User: A binder must make up for the water it strips from charged side chains and exposed backbone, while also fitting the greasy patches between them. How can a nanobody do that on the peptidoglycan binding-like domain-containing protein from Campylobacterales?

Target: MKQREAKVSFQALSMGESGTMVYIVQKILNTIGYELKEDGIFSFKTQKAVKEFQETKDTLLVDGIVGYKTMKAIDEMSSISQIDK

Starting nanobody: QVQLVESGGGLVQAGASLRLSCAASGSLSGIKIPRAGWYRQAPGKQRELVAAINTLGDYINYADSVKGRFTISRDRAKNMVYLQMNSLKPEDTAVYYCNFRLLTKSNLENSWGQGTQVTVSS

A model of the two together, with the target as the first chain:
């Protein structure tokens, strides 16, 4: 029961939110190359990067919200490292 | 296929300024450019980052050796990236390369220009 509720309860991240999960999203997007401030604040800049990423995927809604599908896609793309600093 | 063309290099005296330009052309349909930048390579040395700028232009990373002298900027509508180089020194002599990081449907790639020579005489 508790594990099934945890699998269903993914918390989407959107503009105006802050915290560790926002910081993690920013770090992953920076691996892709967006070079956001890693301040843990889901600002308009973070939203714009999310929208740009979503626009490259046929299966994602372009809403600037990091839900489960968007988070999974970002994580999968970040594992393809072409250039690091 | 995306093509990058650098321009604005040349031979100048120490203390002078140059402005480099990078134009992207070709098919950009379905492609995003999360990061653009300038790298340089002097003879016998590894290519090094000079400056990088993100999509929105609100985050910029400079090599320590050029901070306060060089300024990167981006014109997203024209797919242009610029490098204003002030107070040039002989150690800035190198071939300067434009780089775009390309995000496609299934891949993350880098596109490079042919390079433009900058030579700074003492």
């Amino acid at each position: 029961m508790k594990q099934r509720e945890a699998k269903v309860s993914f918390q989407a991240l959107s503009m105006g939110e802050s915290g560790t999960m926002v910081y993690i999203v920013q770090k992953i997007l920076n691996t892709i190359g967006y070079e956001l401030k890693e301040d843990g604040i889901f600002s308009f800049k973070t939203q714009k990067a999310v929208k740009e990423f979503q626009e490259t995927k046929d299966t994602l809604l372009v809403d600037g919200i990091v839900g489960y599908k968007t988070m999974k896609a970002i994580d999968e793309m970040s594992s393809i490292s072409q250039i690091d600093k | 296929q995306v093509q990058l063309v650098e321009s604005g290099g040349g031979l100048v005296q120490a203390g002078a300024s140059l402005r480099l330009s990078c134009a992207a052309s070709g098919s950009l349909s379905g492609i995003k450019i999360p990061r653009a930048g300038w790298y340089r390579q002097a003879p016998g040395k590894q290519r090094e980052l000079v400056a990088a700028i993100n999509t929105l232009g609100d985050y910029i990373n400079y090599a320590d050796s050029v901070k306060g002298r060089f300024t990167i900027s981006r014109d997203r509508a024209k797919n242009m990236v610029y490098l204003q180089m002030n107070s040039l020194k002989p150690e800035d002599t190198a071939v300067y390369y434009c780089n775009f990081r390309l995000l496609t449907k299934s891949n993350l790639e880098n596109s490079w220009g042919q390079g433009t020579q900058v030579t700074v005489s003492s």

Model: We can judge each edit against the parent, meaning the best design so far. All structures and outcomes here are computed, not measured. Numbering is sequential along each chain and follows no antibody scheme.

User: The first round is L56F in CDR2, where leucine rests against target K45 and K48. What happens?

Model: It is predicted to strengthen binding and is kept. Phenylalanine contacts target Y34, L36, K48 and A49, and the backbone of binder T104 gains a hydrogen bond to target K57. The ring probably fills the space between helix and loop more fully.

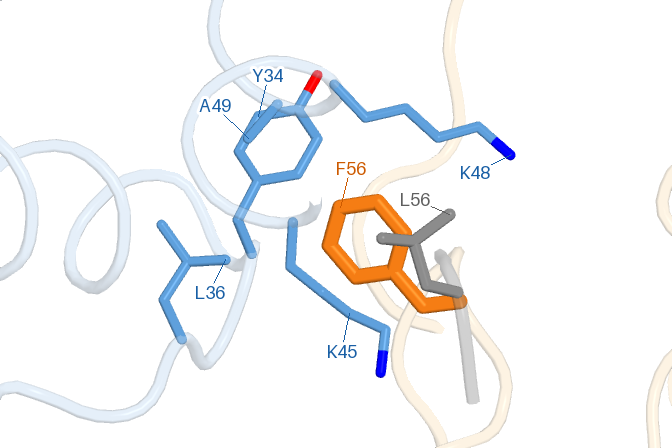
L56F is shown with the old side chain gray, the new one orange, and target Y34, L36, K45, K48 and A49 blue. Dashes in these pictures mark polar contacts in a single prediction; the text counts only contacts that most of the models share.

User: What about N107L in CDR3? The asparagine only grazes target M77 and I80.

Model: It underperforms in silico, so asparagine stays. Leucine merely brushes target M77, apparently giving up a polar group without gaining useful packing.

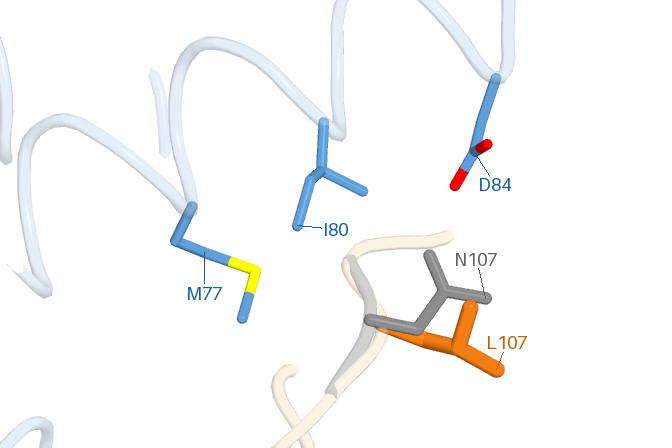
N107L is shown with target M77, I80 and D84.

User: In CDR1, P34 lies against target I32, G33 and Y34. How does P34A fare?

Model: It is predicted to weaken binding greatly and is dropped. No reliable bound arrangement emerges. Proline may supply both a close fit and a restraint on the loop's shape.

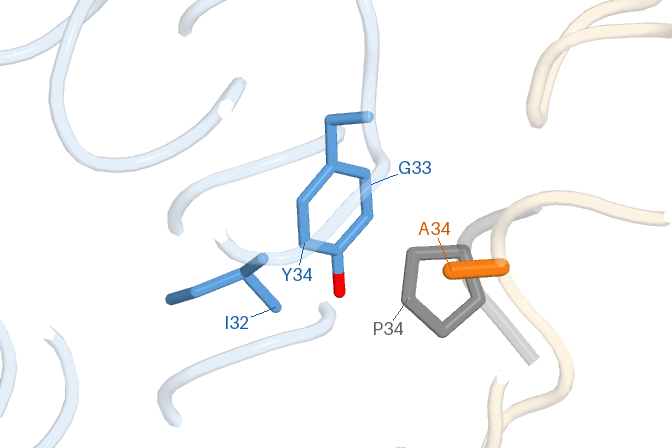
P34A is shown with target I32, G33 and Y34.

User: And P34G, against those same three residues?

Model: It underperforms the parent in silico, so proline remains. Glycine only skims target I32. Binder T55 trades its hydrogen bond to target E52 for bonds to the backbone of target G33 and Y34. Binder R101 loses its bond to target I32, and binder L103 its contact with target Y34. A more flexible loop may let the interface shift.

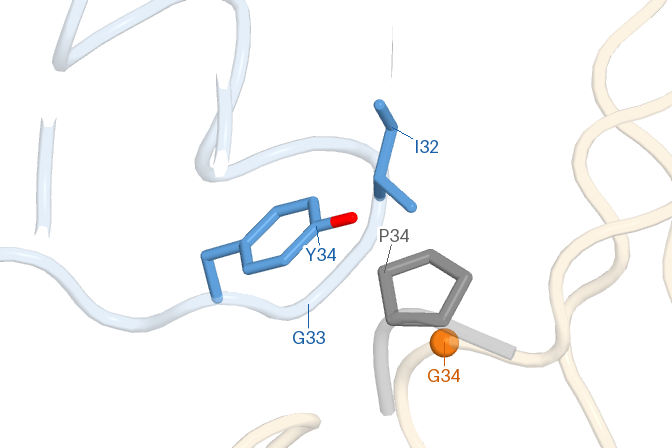
P34G appears beside target I32, G33 and Y34.

User: What if P34Y puts an aromatic ring there?

Model: Predicted binding weakens sharply, and the edit is discarded. The complex cannot be modelled with confidence. Since smaller and larger replacements both fall short, proline's particular shape probably matters.

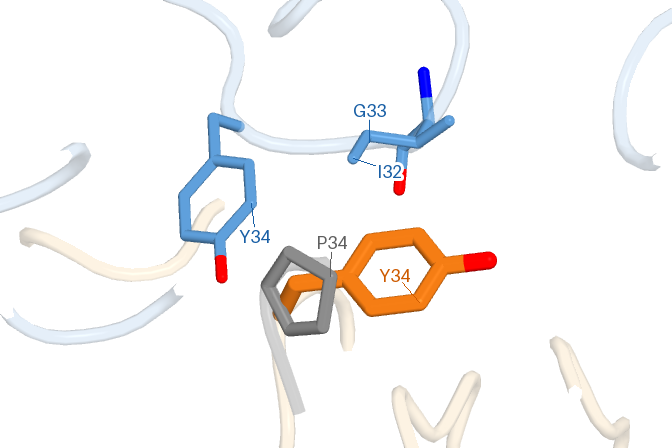
P34Y appears beside target I32, G33 and Y34.

User: Y59 in CDR2 leans on target E35. What does Y59H do?

Model: It outperforms in silico and becomes the parent. Histidine keeps the contact and adds a hydrogen bond to target E35, although binder D58 stops packing against target K45. The imidazole seems better placed to pair with the carboxylate.

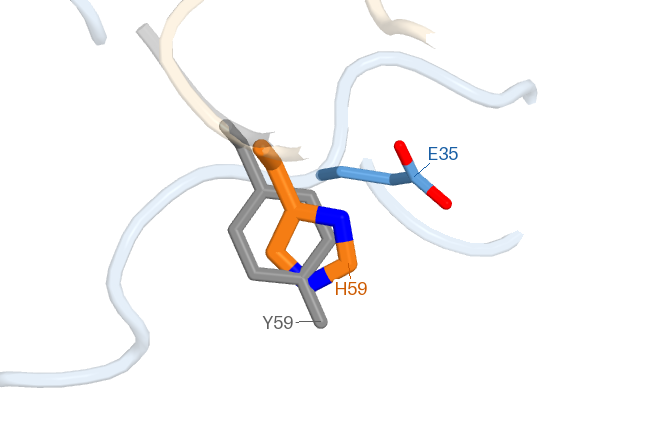
Y59H is shown with target E35.

User: Next is R35K in CDR1. Arginine touches target G33 and forms a salt bridge with target E35.

Model: This is predicted to strengthen binding and is carried forward. Lysine makes the same contacts, and binder D58 again packs against target K45. The slimmer cation may fit more easily, though its own contacts do not explain the gain.

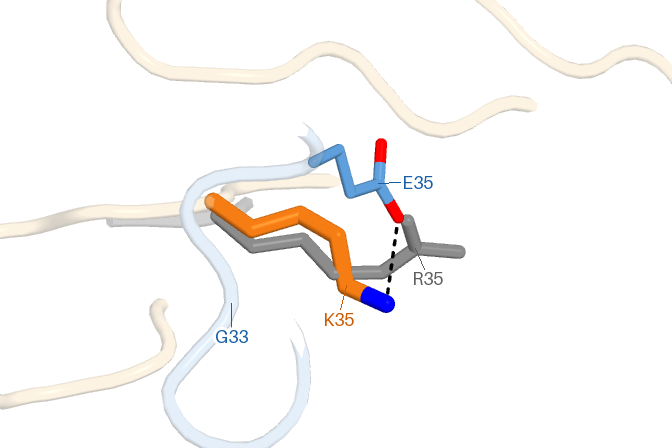
R35K is shown with target G33 and E35.

User: Binder F56 now sits among target Y34, L36, K45, K48 and A49. What about F56Y?

Model: It underperforms by a wide margin in silico, so phenylalanine stays. Tyrosine hydrogen-bonds to the backbone of target A49 but loses packing against that residue and target K45. Burying the hydroxyl may cost more than the bond repays.

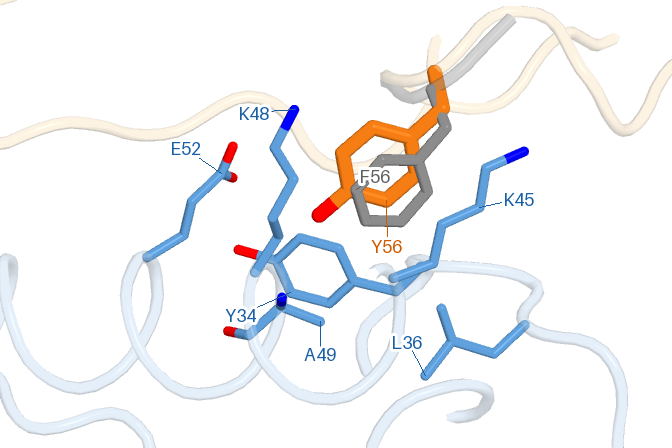
F56Y is shown among target Y34, L36, K45, K48, A49 and E52.

User: In CDR3, R101 hydrogen-bonds to the backbone of target T31 and I32. How does R101W compare?

Model: It is predicted to strengthen binding and joins the parent. Tryptophan lies against target I32, G33 and I83. Binder L108 and N110 also reach I83, and L108 forms a backbone-to-backbone hydrogen bond with target Q82. Burying nonpolar surface and engaging the target's C-terminal tail likely outweigh the lost bonds.

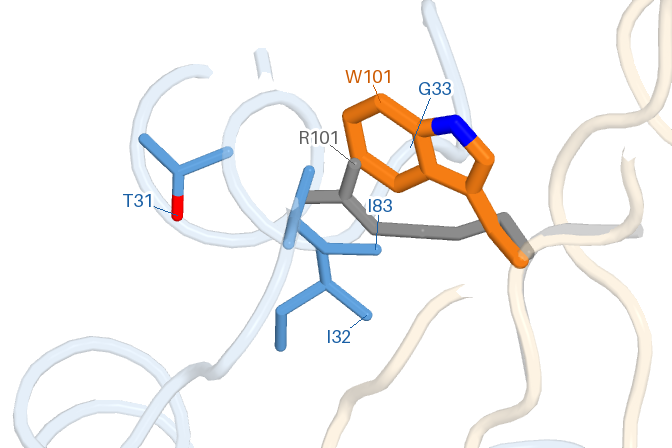
R101W is shown with target T31, I32, G33 and I83.

User: The backbone of T104, also in CDR3, bonds to target K57. What follows from T104Q?

Model: Predicted binding is much weaker, and threonine is retained. There is no dependable pose to inspect, and a backbone contact does not explain the loss. Threonine's branched side chain may help shape the loop.

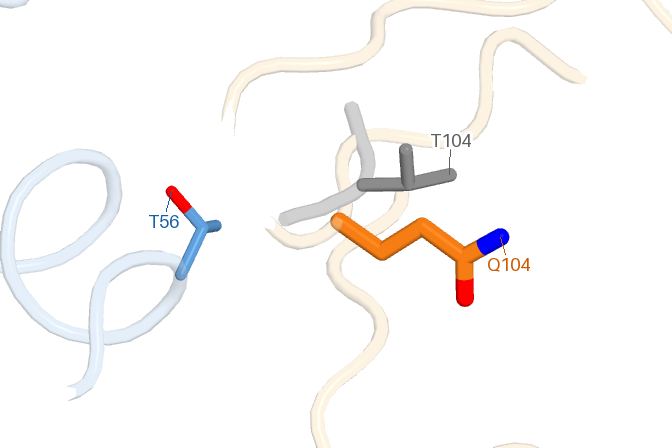
T104Q is shown with target T56.

User: What about K35Q, where the binder's lysine meets target G33 and pairs with target E35?

Model: It heavily underperforms in silico and is set aside. The nanobody finds no convincing placement. Glutamine can donate hydrogen bonds but is neutral, which suggests that the salt bridge matters.

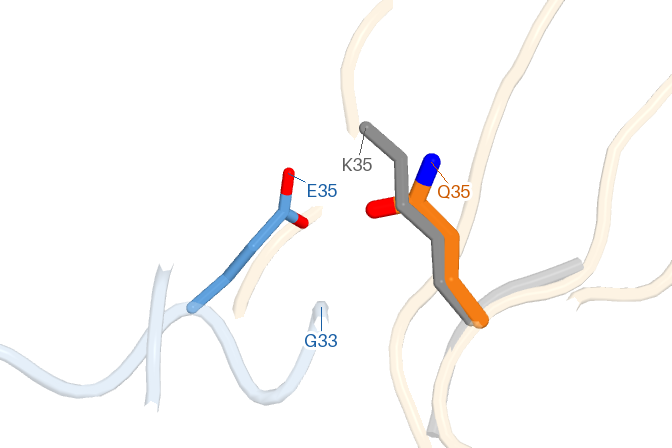
K35Q is laid onto the parent's pose beside target G33 and E35.

User: L103 in CDR3 nestles among target I32, Y34, F53, T56 and M77. How does L103S do?

Model: It is predicted to weaken binding severely, so leucine stays. The bound geometry becomes uncertain. Small, polar serine would probably leave this largely hydrophobic pocket unfilled.

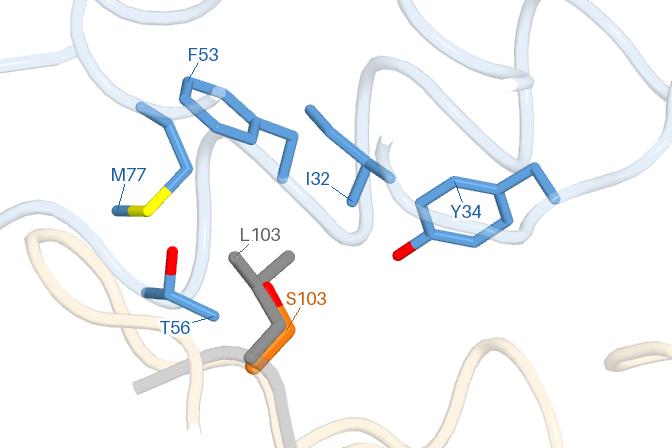
L103S is laid onto the parent's pose among target I32, Y34, F53, T56 and M77.

User: N110 in CDR3 touches target I83 and D84 and hydrogen-bonds to the latter's backbone. And N110A?

Model: It underperforms in silico and is not kept. Alanine makes no lasting target contact, and binder L108 loses its backbone bond to target Q82. Asparagine seems to help hold the tail in place.

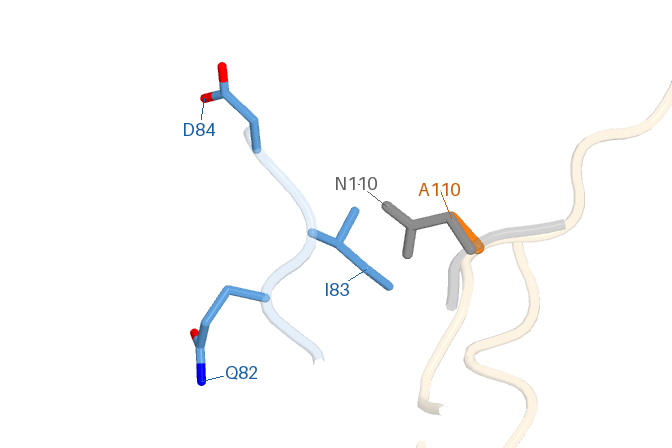
N110A is shown with target Q82, I83 and D84.

User: This round is K105S in CDR3. Lysine forms a salt bridge with target D58, and its backbone bonds to target K57.

Model: Predicted binding is about the same, and the parent stands. Serine keeps the backbone bond, but the salt bridge goes, as does binder T104's bond to target K57. This charge pair may add little, perhaps because water competes for it.

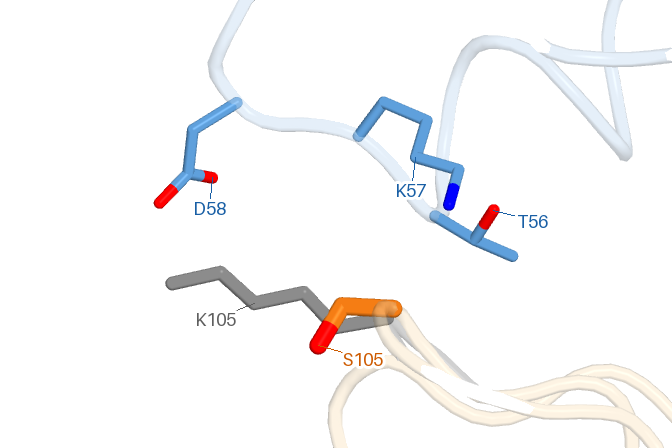
K105S is shown with target T56, K57 and D58.

User: Back at the lysine facing target G33 and E35, what does K35V do?

Model: It is predicted to weaken binding greatly, so lysine remains. No trustworthy pose results. Valine, like glutamine, cannot offset the charge of target E35, again pointing to a need for a cation.

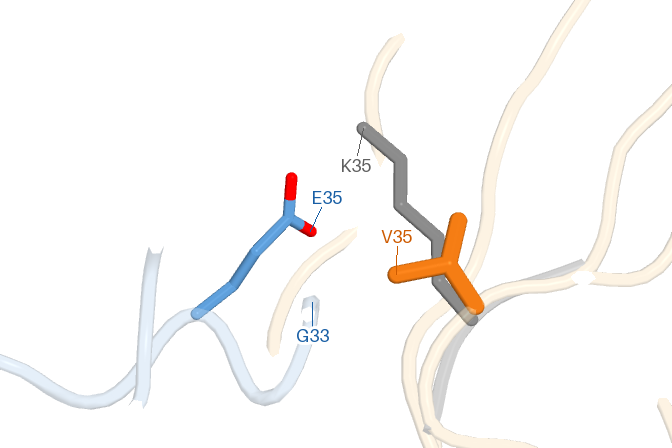
K35V is laid onto the parent's pose beside target G33 and E35.

User: S106 in CDR3 makes only glancing contact with target K57, M77 and I80. What about S106H?

Model: It roughly ties with the parent in silico and is not adopted. Histidine touches the same residues just as lightly, so this position probably lies at the interface's edge.

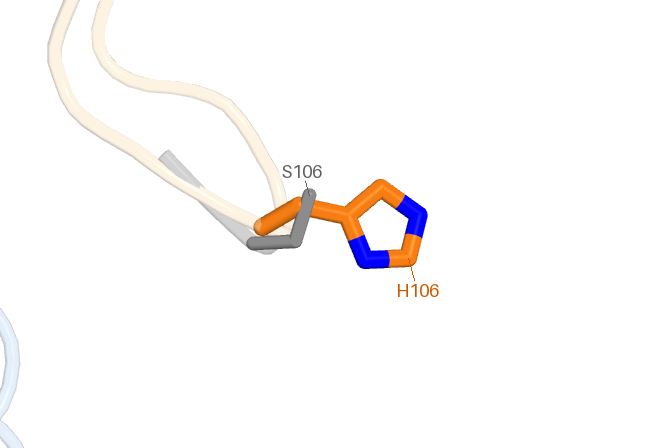
S106H is shown with no target residue close enough to draw.

User: How about F56W, replacing the ring that contacts target Y34, L36, K45, K48 and A49?

Model: Predicted binding is essentially unchanged, so phenylalanine stays. Tryptophan reaches the same residues, while binder D58 loses its packing against target K45 and binder H59 its hydrogen bond to target E35. The larger ring seems to fit, with any benefit perhaps offset by those losses.

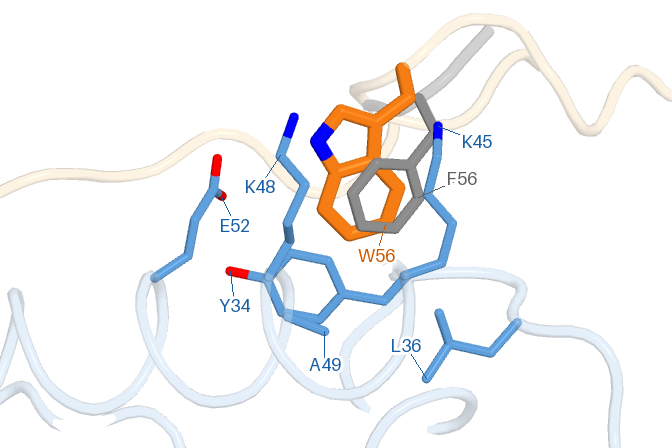
F56W is shown among target Y34, L36, K45, K48, A49 and E52.

User: K32 in CDR1 runs along target E52, E55 and T56, forming a salt bridge with E55. What does K32Y do?

Model: It falls far below the parent in silico and is dropped. No clear binding mode emerges. A bulky neutral ring probably suits this acidic helix face poorly, though charge and shape cannot be separated here.

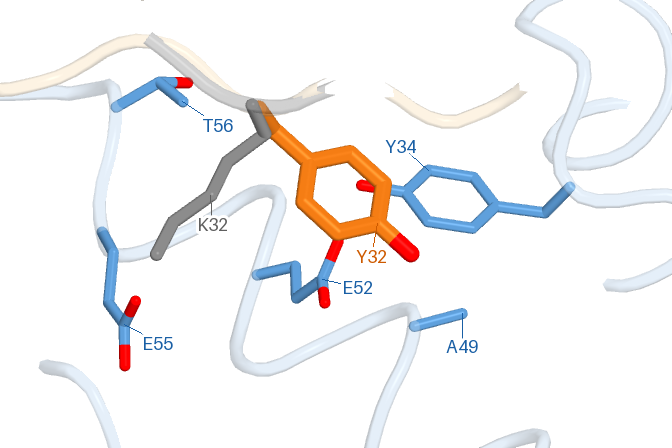
K32Y is laid onto the parent's pose near target Y34, A49, E52, E55 and T56.

User: Which design comes out best overall?

Model: The one carrying L56F+Y59H+R35K+R101W, which far outperforms the starting nanobody in silico and has a confidently predicted interface.

Final nanobody: QVQLVESGGGLVQAGASLRLSCAASGSLSGIKIPKAGWYRQAPGKQRELVAAINTFGDHINYADSVKGRFTISRDRAKNMVYLQMNSLKPEDTAVYYCNFWLLTKSNLENSWGQGTQVTVSS

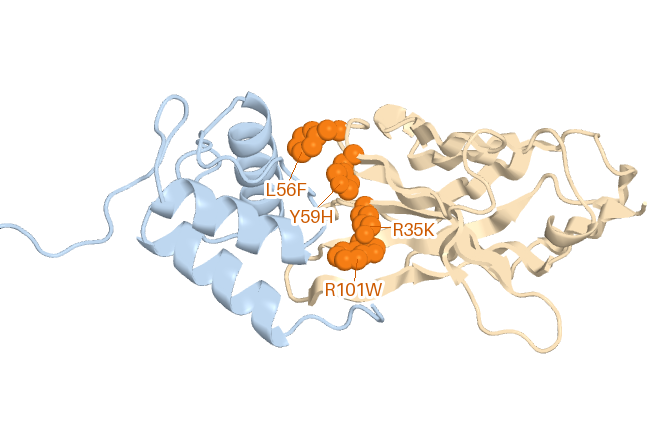
The final complex is shown with the target pale blue, the binder pale orange, and the side chains changed from the start as orange spheres.

User: So what does this target want from a binder?

Model: The predictions favor hydrophobic anchors flanked by well-placed charges. On the binder, L103 fills the pocket around target F53, W101 covers target I32 and I83, and position 56 does best with phenylalanine or tryptophan. Binder K35 and H59 pair with target E35, and binder K32 with target E55. Binder P34 and T104 are worth keeping, possibly for loop shape, as is N110 for its hold on the target's tail.

The predictions argue against neutral replacements at binder positions 32 and 35, a small polar residue at 103, tyrosine at 56, leucine at 107 and replacing the proline at 34. Binder positions 105 and 106 look more tolerant, although each is sampled by only one edit.